The target was a bacterial DUF86 domain-containing protein.

Target sequence: MNEVLFRKLERLKEEVIYLEKNKAKFLKTLQASADIKKMAERSVYLCAEITLDIADMVIAIKGLPKPSTYSDSIYKLGDYKIVPKSFARSIIYIAGLRNFLAHDYQIDTSDNLRIFLKSGLSDIKRFIGYIEKL

Starting nanobody, numbered sequentially along the chain: QVQLVESGGGMVQPGGSLRLSCAASGFDFEYSMMSWVRRAPGKGPEWVSTIMPPARYINYADSVKGRFTISRDNAKNTLYLQMNSLKPEDTALYYCAADLSRGGPHHWGQGTQVTVSS

Folding the sequences together gives this model.
Amino acid sequence: MNEVLFRKLERLKEEVIYLEKNKAKFLKTLQASADIKKMAERSVYLCAEITLDIADMVIAIKGLPKPSTYSDSIYKLGDYKIVPKSFARSIIYIAGLRNFLAHDYQIDTSDNLRIFLKSGLSDIKRFIGYIEKL
Amino acid sequence: QVQLVESGGGMVQPGGSLRLSCAASGFDFEYSMMSWVRRAPGKGPEWVSTIMPPARYINYADSVKGRFTISRDNAKNTLYLQMNSLKPEDTALYYCAADLSRGGPHHWGQGTQVTVSS
């Protein structure tokens, strides 16, 4: 495995562990505490960002066409059979989630953070599993 | 070339309903994050709703929650906004927005006017 890719995977695992350990606290207090919401936003943003960065890196390592968008990075993993096509489609939302959390409007992010905490972490763990088998 | 064409706006009385459509072409609509944004007279853009691909994670601004419903038809490359229980405060130019760049600005349509008045 490429050393830079390995380091990014380890960093992504650390963020997943952090979010899993804090899941109950974040779900309980996220609406009532701006500090907790900002902590959750940052960590979920990092999960999404690192996932997309890993997707781009794998595409480049395999000499495949450069993705034009964040969504295209995930789409190409499926199209070139790096991961199952159905799985790639199921996680394309990660590109949107990253951009949503980077958005500078004063938007209430709470619903998206809750959904990710409840169900999105398993998607990231599956993604890690597929990349490790390369 | 990216094109976003909004339609379905019009004049309606308070309490009425409208359904906005946004026809998309020139990009892979199925896996693009899509949003509705509105601009009231004399105000800056206000985010209304976002739907992530393929139709996971839907969010609404508090001011429209429970009244508006965003949806998408990926087979027709069309985004929708069902607007119920319309109020005069909903009067605005409504834009369809697509997030197609790596951290850059959204692509916008030309907008469709919604006017809610007695």

All structures and binding effects described here were computed, not measured.

The first mutant was p.Leu100Asn + p.Arg102Met + p.His106Arg, all in the binder's CDR3. Arg102 had formed a salt bridge with target Asp56 and hydrogen bonds with Thr69 and Ser73, while Leu100 and His106 only grazed the target. Predicted binding was weaker, and the starting design remained the parent sequence. The mutant could not be placed reliably, but removal of the salt bridge was a plausible cause.

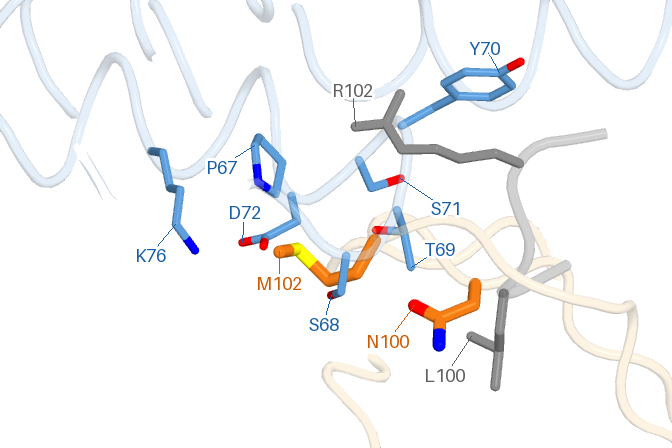
Edits p.Arg102Met + p.Leu100Asn overlaid on the parent pose near target Ser68, Thr69 and Tyr70, with old side chains gray, new ones orange and target residues blue. Each close-up shows one of several predicted models, with close polar atoms joined by dashes; the text counts only contacts that most of the models share.

In CDR2, p.Tyr57Arg replaced a ring that lay against target Tyr93, Leu97, Asn112 and Ile115. Predicted affinity decreased sharply, and the edit was dropped. No dependable structure emerged, although a charged group probably suited this largely hydrophobic patch poorly.

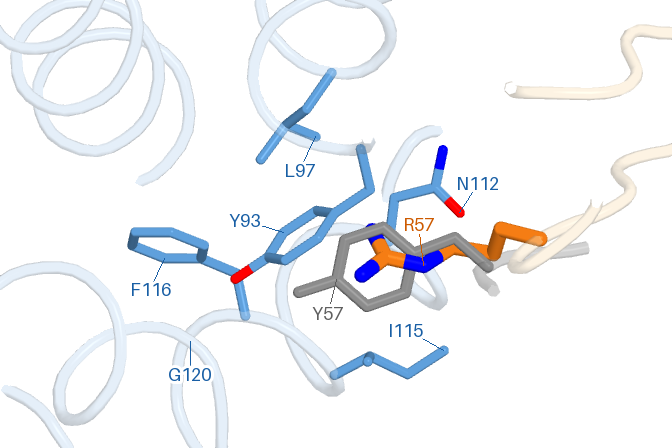
Edit p.Tyr57Arg beside target Tyr93, Leu97 and Ile115.

The mutant p.Ser32His + p.Ile58Asp + p.Pro105Gln altered little-used positions: Ile58 brushed target Asn112, and the others had no consistent partner. The modelled interaction became much stronger, and this mutant became the parent sequence. His32 in CDR1 hydrogen-bonded to target Thr69 and rested against Thr69 and Ser71, whereas Asp58 and Gln105 made no lasting contact. Binder Glu30 also gained a salt bridge to target Arg89. Histidine plausibly reached a polar surface that serine could not, though its contribution was not isolated.

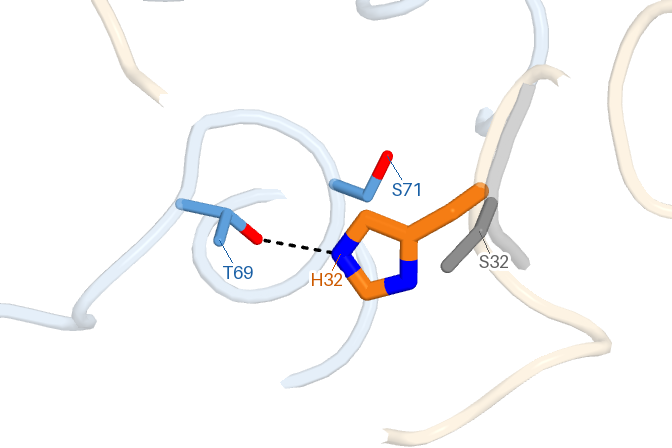
Edit p.Ser32His beside target Thr69 and Ser71.

Next came p.Met33Tyr + p.Arg56Tyr + p.Tyr57Leu. Met33 had touched target Gly96 and Phe100, Arg56 had paired with target Asp123, and Tyr57 had covered target Tyr93 and Ile115. The mutant ranked far lower and was discarded. Tyr33 added target Leu97 to its contacts, but Tyr56 disengaged and Leu57 lay toward target Asp111 and Asn112. Losing the charge pair and the packing of both CDR2 positions on target Tyr93 probably outweighed any gain.

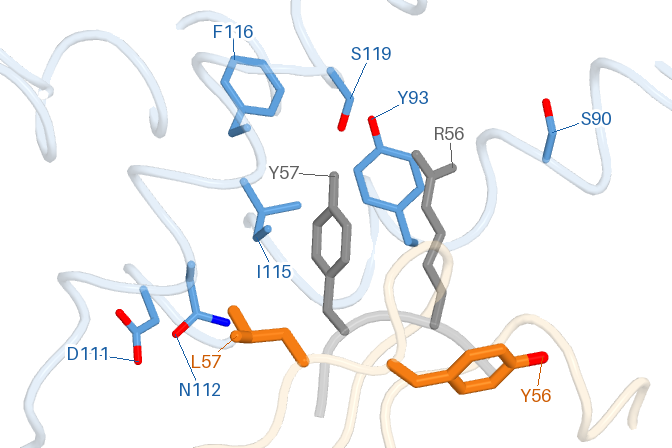
Edits p.Tyr57Leu + p.Arg56Tyr near target Tyr93, Asn112 and Ile115.

The single edit p.Arg102Ser shortened the side chain that bridged to target Asp56, hydrogen-bonded to Pro67 and Ser73, and lay along Lys66, Thr69 and Tyr70. A large predicted loss followed, so arginine stayed. Ser102 kept only the contact with target Tyr70, suggesting that this site needed arginine's reach and positive charge.

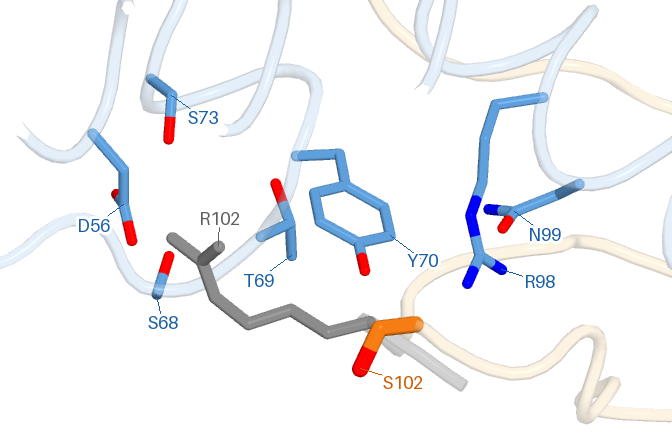
Edit p.Arg102Ser with target Asp56, Tyr70 and Ser73.

In p.Met52His + p.Pro54Gln + p.Asn59Thr, all edits fell in CDR2. Met52 had sat on target Gly96, Leu97 and Phe100, Pro54 had met target Arg89, and Asn59 had made only glancing contacts. Predicted binding was much weaker, leaving the parent sequence unchanged. Thr59 touched target Asp111, but neither His52 nor Gln54 held a contact. Placing polar histidine at a hydrophobic surface may have contributed.

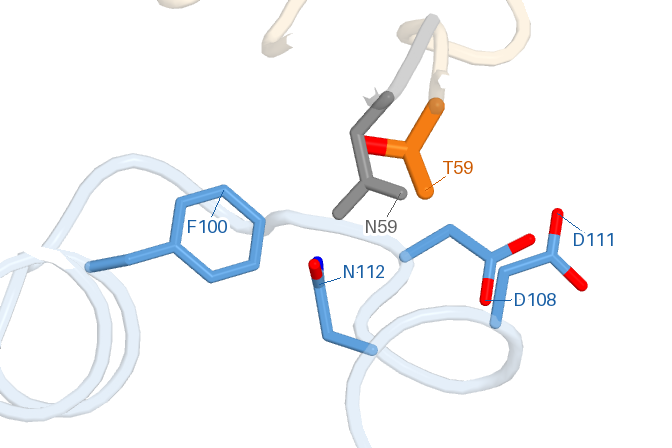
Edit p.Asn59Thr near target Asp108, Asp111 and Asn112.

The mutant p.Pro54Leu + p.Asn59Asp + p.Gly103Phe changed the proline against target Arg89, the asparagine near target Asp108 and Asp111, and a CDR3 glycine skimming target Arg98. It ranked far lower and was set aside. Its binding geometry was uncertain, so repulsion between Asp59 and the target's aspartates, or crowding by Phe103, remained conjecture.

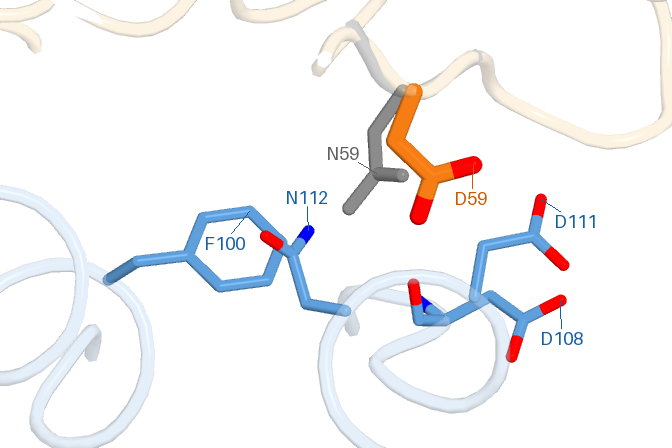
Edit p.Asn59Asp overlaid on the parent pose near target Asp108, Asp111 and Asn112.

Before p.Tyr31Asn + p.Met52Phe + p.Tyr57Met, Tyr31 had contacted target Ser71, Tyr75 and Ile92, Met52 target Gly96, Leu97 and Phe100, and Tyr57 target Tyr93 and Ile115. Predicted affinity increased, and all three edits were carried forward. Asn31 retained the backbone hydrogen bond to target Ser71, and Phe52 covered the same residues as methionine had. Met57 added target Leu97 and Phe116 and a backbone hydrogen bond to Asn112. A rigid ring beside a flexible chain may have filled the hydrophobic patch better, but no single edit could be credited.

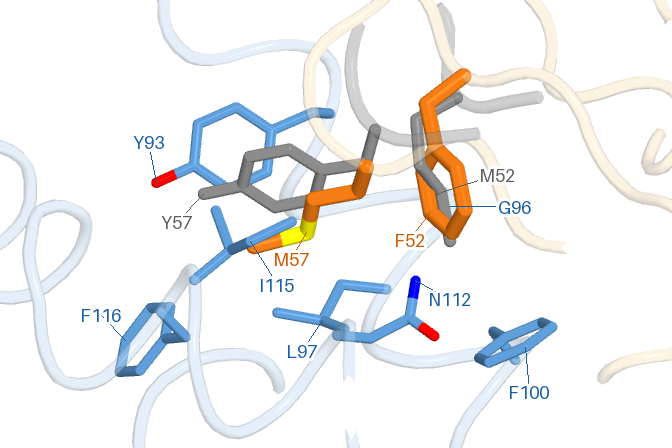
Edits p.Tyr57Met + p.Met52Phe with target Tyr93, Leu97, Phe100 and Phe116.

The combination p.Pro53Trp + p.Asn59Leu + p.Gly103Asn followed. Pro53 had shared a backbone hydrogen bond with target Tyr93, Asn59 had hydrogen-bonded to target Asp108 and Asn112, and Gly103 had lightly touched target Arg98 and Asn99. The modelled interaction became much weaker, and none of the edits was kept. No reliable complex was obtained. Leucine could not supply asparagine's side-chain hydrogen bonds, and tryptophan may have been too bulky.

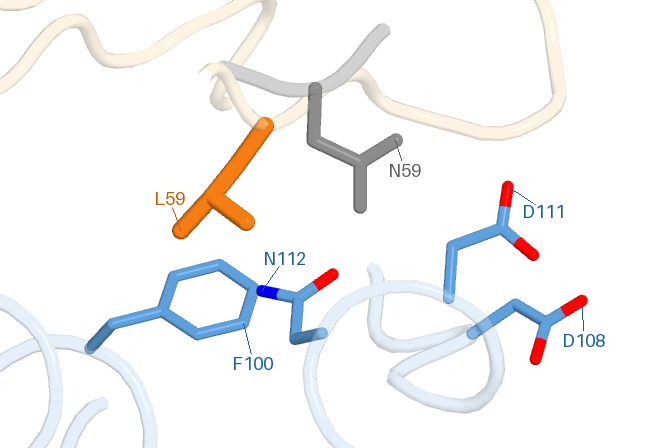
Edit p.Asn59Leu near target Phe100, Asp108 and Asn112.

With p.Phe52Leu + p.Ser101Leu + p.Arg102His, the edits affected the ring on target Phe100, a serine whose backbone bonded to target Asn99, and the arginine paired with target Asp56. The predicted loss was large, and the parent sequence stood. New contacts could not be assigned, but histidine, shorter than arginine and mostly neutral, probably failed to replace it, as serine had.

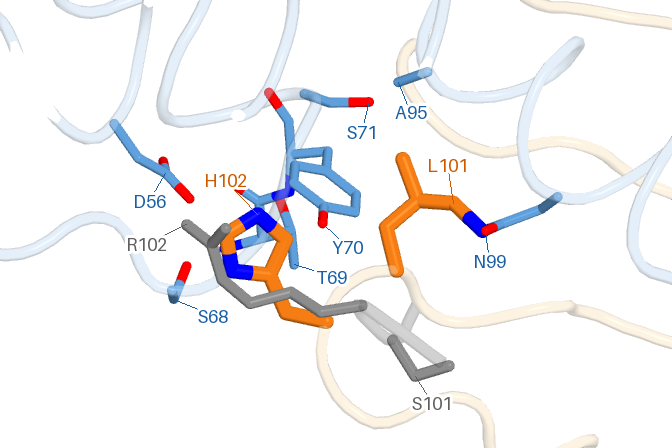
Edits p.Arg102His + p.Ser101Leu near target Asp56, Tyr70 and Asn99.

In p.Met33Val + p.Asp99Leu + p.Gly103Lys, the outgoing Met33 had touched target Gly96 and Phe100, binder Asp99 had hydrogen-bonded to target Asn99, and Gly103 had been peripheral. This mutant ranked lower and was not retained. Val33 reached only target Gly96, Leu99 touched target Asn99 without the hydrogen bond, and Lys103 merely grazed target Arg98. Both the reduced packing and the missing polar bond were likely costs.

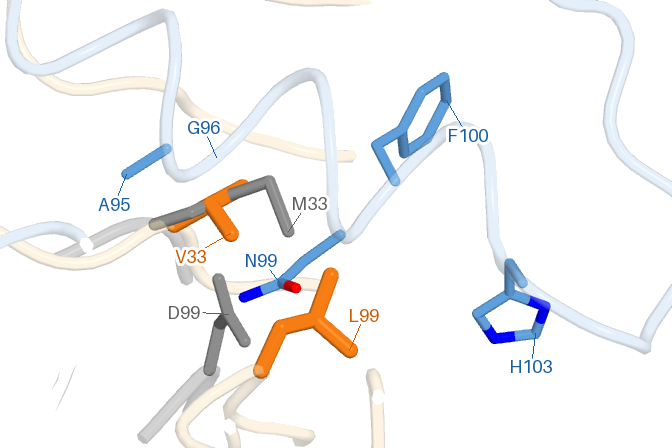
Edits p.Asp99Leu + p.Met33Val with target Gly96, Asn99 and Phe100.

The mutant p.Asn31Thr + p.Met57Leu + p.Leu100Gln replaced Asn31 at target Ser71 and Ile92, Met57 on the patch around target Leu97, and Leu100 at the edge of target Thr69. Predicted affinity decreased steeply, and the edits were rejected. Without a trustworthy structure the cause was unclear, although leucine at binder position 57 had also featured in an earlier large loss.

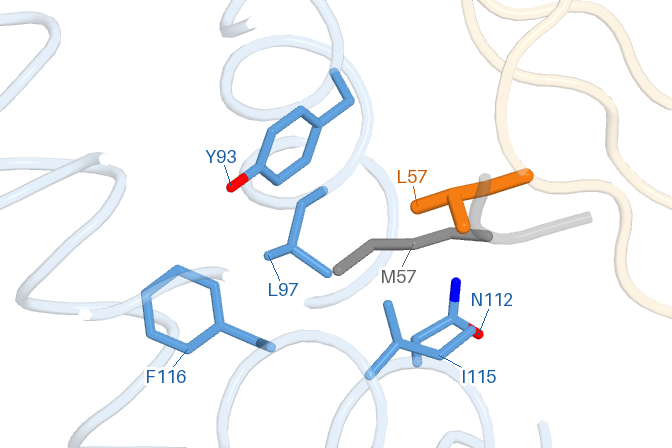
Edit p.Met57Leu near target Tyr93, Leu97 and Ile115.

On its own, p.Pro54Tyr exchanged a CDR2 proline that now rested on target Ser90. Predicted binding was stronger, and the edit entered the parent sequence. Tyr54 lay against target Arg89 and Ile92, while binder Pro53 traded its backbone bond with target Tyr93 for contact with Ile92. The ring probably offered a broader surface to the aliphatic parts of these side chains. Glutamine and leucine had been tried here only alongside other edits, preventing a direct comparison.

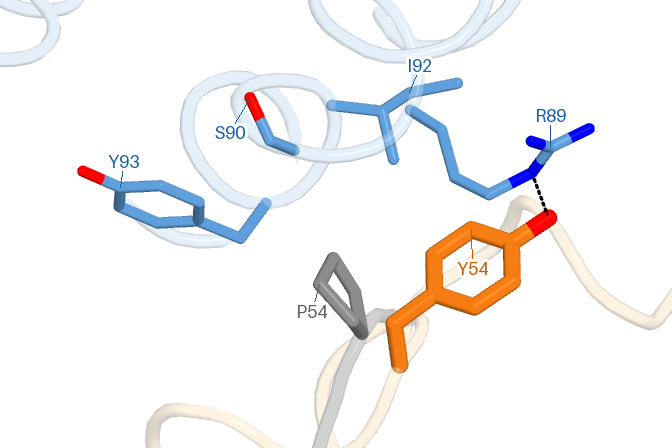
Edit p.Pro54Tyr with target Arg89, Ser90 and Ile92.

The adjacent edit p.Pro53Ala removed the proline touching target Ile92. It gave a predicted gain and was kept. Ala53 scarcely met the target, so its own contacts did not explain the result. Elsewhere, the backbone hydrogen bond to target Asn112 passed from binder Met57 to Asp58, and Asn59 settled against target Phe100. Releasing proline's constraint may have let CDR2 seat more comfortably.

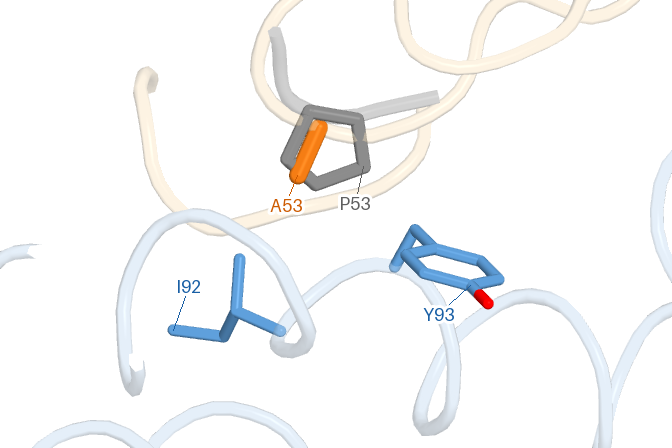
Edit p.Pro53Ala beside target Ile92 and Tyr93.

The mutant p.Asn31Tyr + p.His32Ser + p.Leu100Ile restored two starting CDR1 residues. Asn31 had contacted target Ser71 and Ile92, His32 had hydrogen-bonded to target Thr69, and Leu100 had been marginal. The modelled interaction became weaker, so the parent sequence was retained. Tyr31 regained target Tyr75 and Ile100 stayed marginal, but Ser32 had no stable partner, and binder Arg56 lost target Tyr93, Ser119 and Asp123. This supported a role for His32 without proving it.

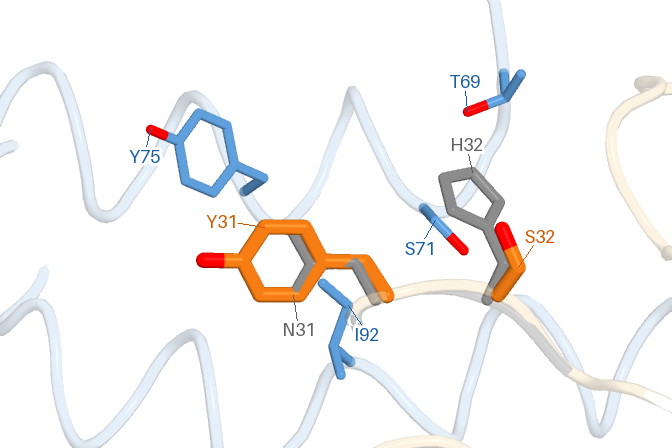
Edits p.Asn31Tyr + p.His32Ser with target Thr69, Ser71, Tyr75 and Ile92.

The edit p.Met57Ile put a branched side chain where methionine had spanned target Tyr93, Leu97, Asn112 and Ile115. Predicted binding was far weaker, and methionine stayed. Ile57 held only target Asn112 and Ile115, and binder Arg56 and Asp58 lost hydrogen bonds. Hydrophobicity alone seemed insufficient: the position apparently needed to reach target Tyr93, as tyrosine and methionine had.

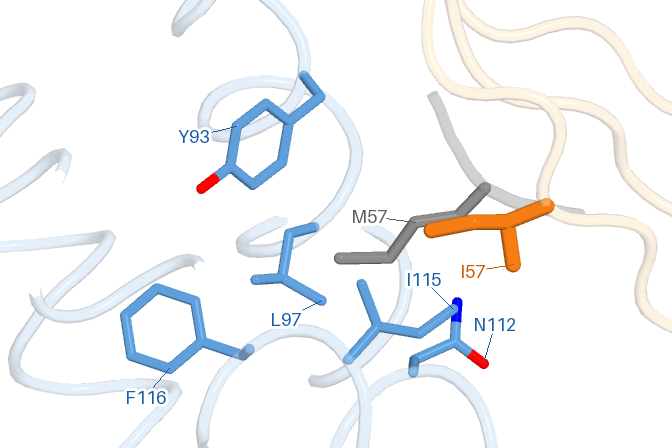
Edit p.Met57Ile with target Tyr93, Leu97, Asn112 and Ile115.

In p.Arg56Phe + p.Met57Phe + p.His106Thr, the same methionine was replaced along with Arg56, which bonded to target Ser119 and Asp123, and His106, which leaned on target His103. Predicted affinity decreased, and the edits were not adopted. Phe56 and Thr106 made no persistent contact, and Phe57 touched only target Ile115. The lost salt bridge and reduced packing probably both mattered, and an aromatic ring at position 57 did not ensure contact with target Tyr93.

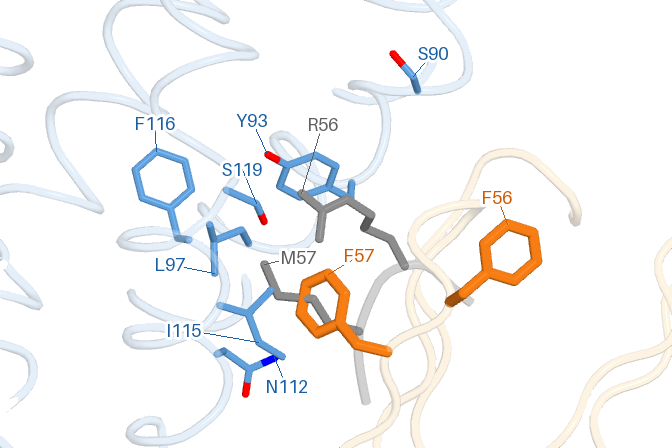
Edits p.Met57Phe + p.Arg56Phe near target Tyr93, Ile115 and Ser119.

The best design carried p.Tyr31Asn + p.Ser32His + p.Met52Phe + p.Pro53Ala + p.Pro54Tyr + p.Tyr57Met + p.Ile58Asp + p.Pro105Gln. It ranked far higher than the start, and its interface was predicted with confidence.

Final sequence: QVQLVESGGGMVQPGGSLRLSCAASGFDFENHMMSWVRRAPGKGPEWVSTIFAYARMDNYADSVKGRFTISRDNAKNTLYLQMNSLKPEDTALYYCAADLSRGGQHHWGQGTQVTVSS

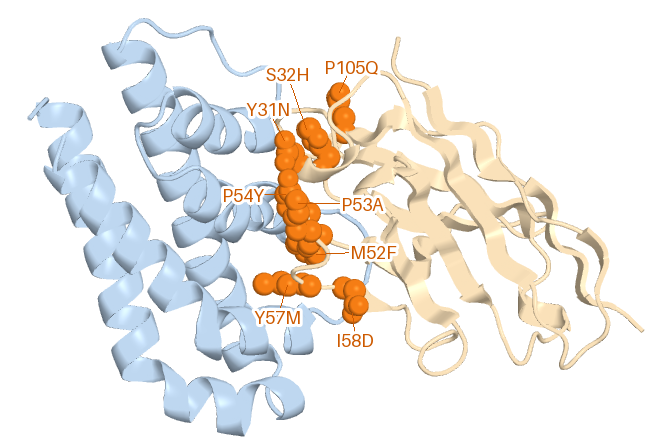
The final complex, with the target pale blue, the binder pale orange and side chains that differ from the start as orange spheres.

Overall, the predictions favored a binder that covered the target's helical patch of Tyr93, Gly96, Leu97, Phe100 and Ile115 with well-fitted hydrophobic side chains: Met33, framework Trp47, Phe52 and a long, unbranched Met57. Single edits supported a small residue at binder position 53 and tyrosine at 54, facing target Arg89 and Ile92. Around this core, the favored designs matched polar partners, most clearly Arg102 with target Asp56. Evidence from combined edits also supported Arg56 with target Asp123, His32 with target Thr69, Asn59 with target Asp108 and Asn112, and Asp99 with target Asn99. The predictions argued against shortening Arg102, placing arginine or a branched aliphatic residue at position 57 and, less directly, trading those polar partners for hydrophobic bulk.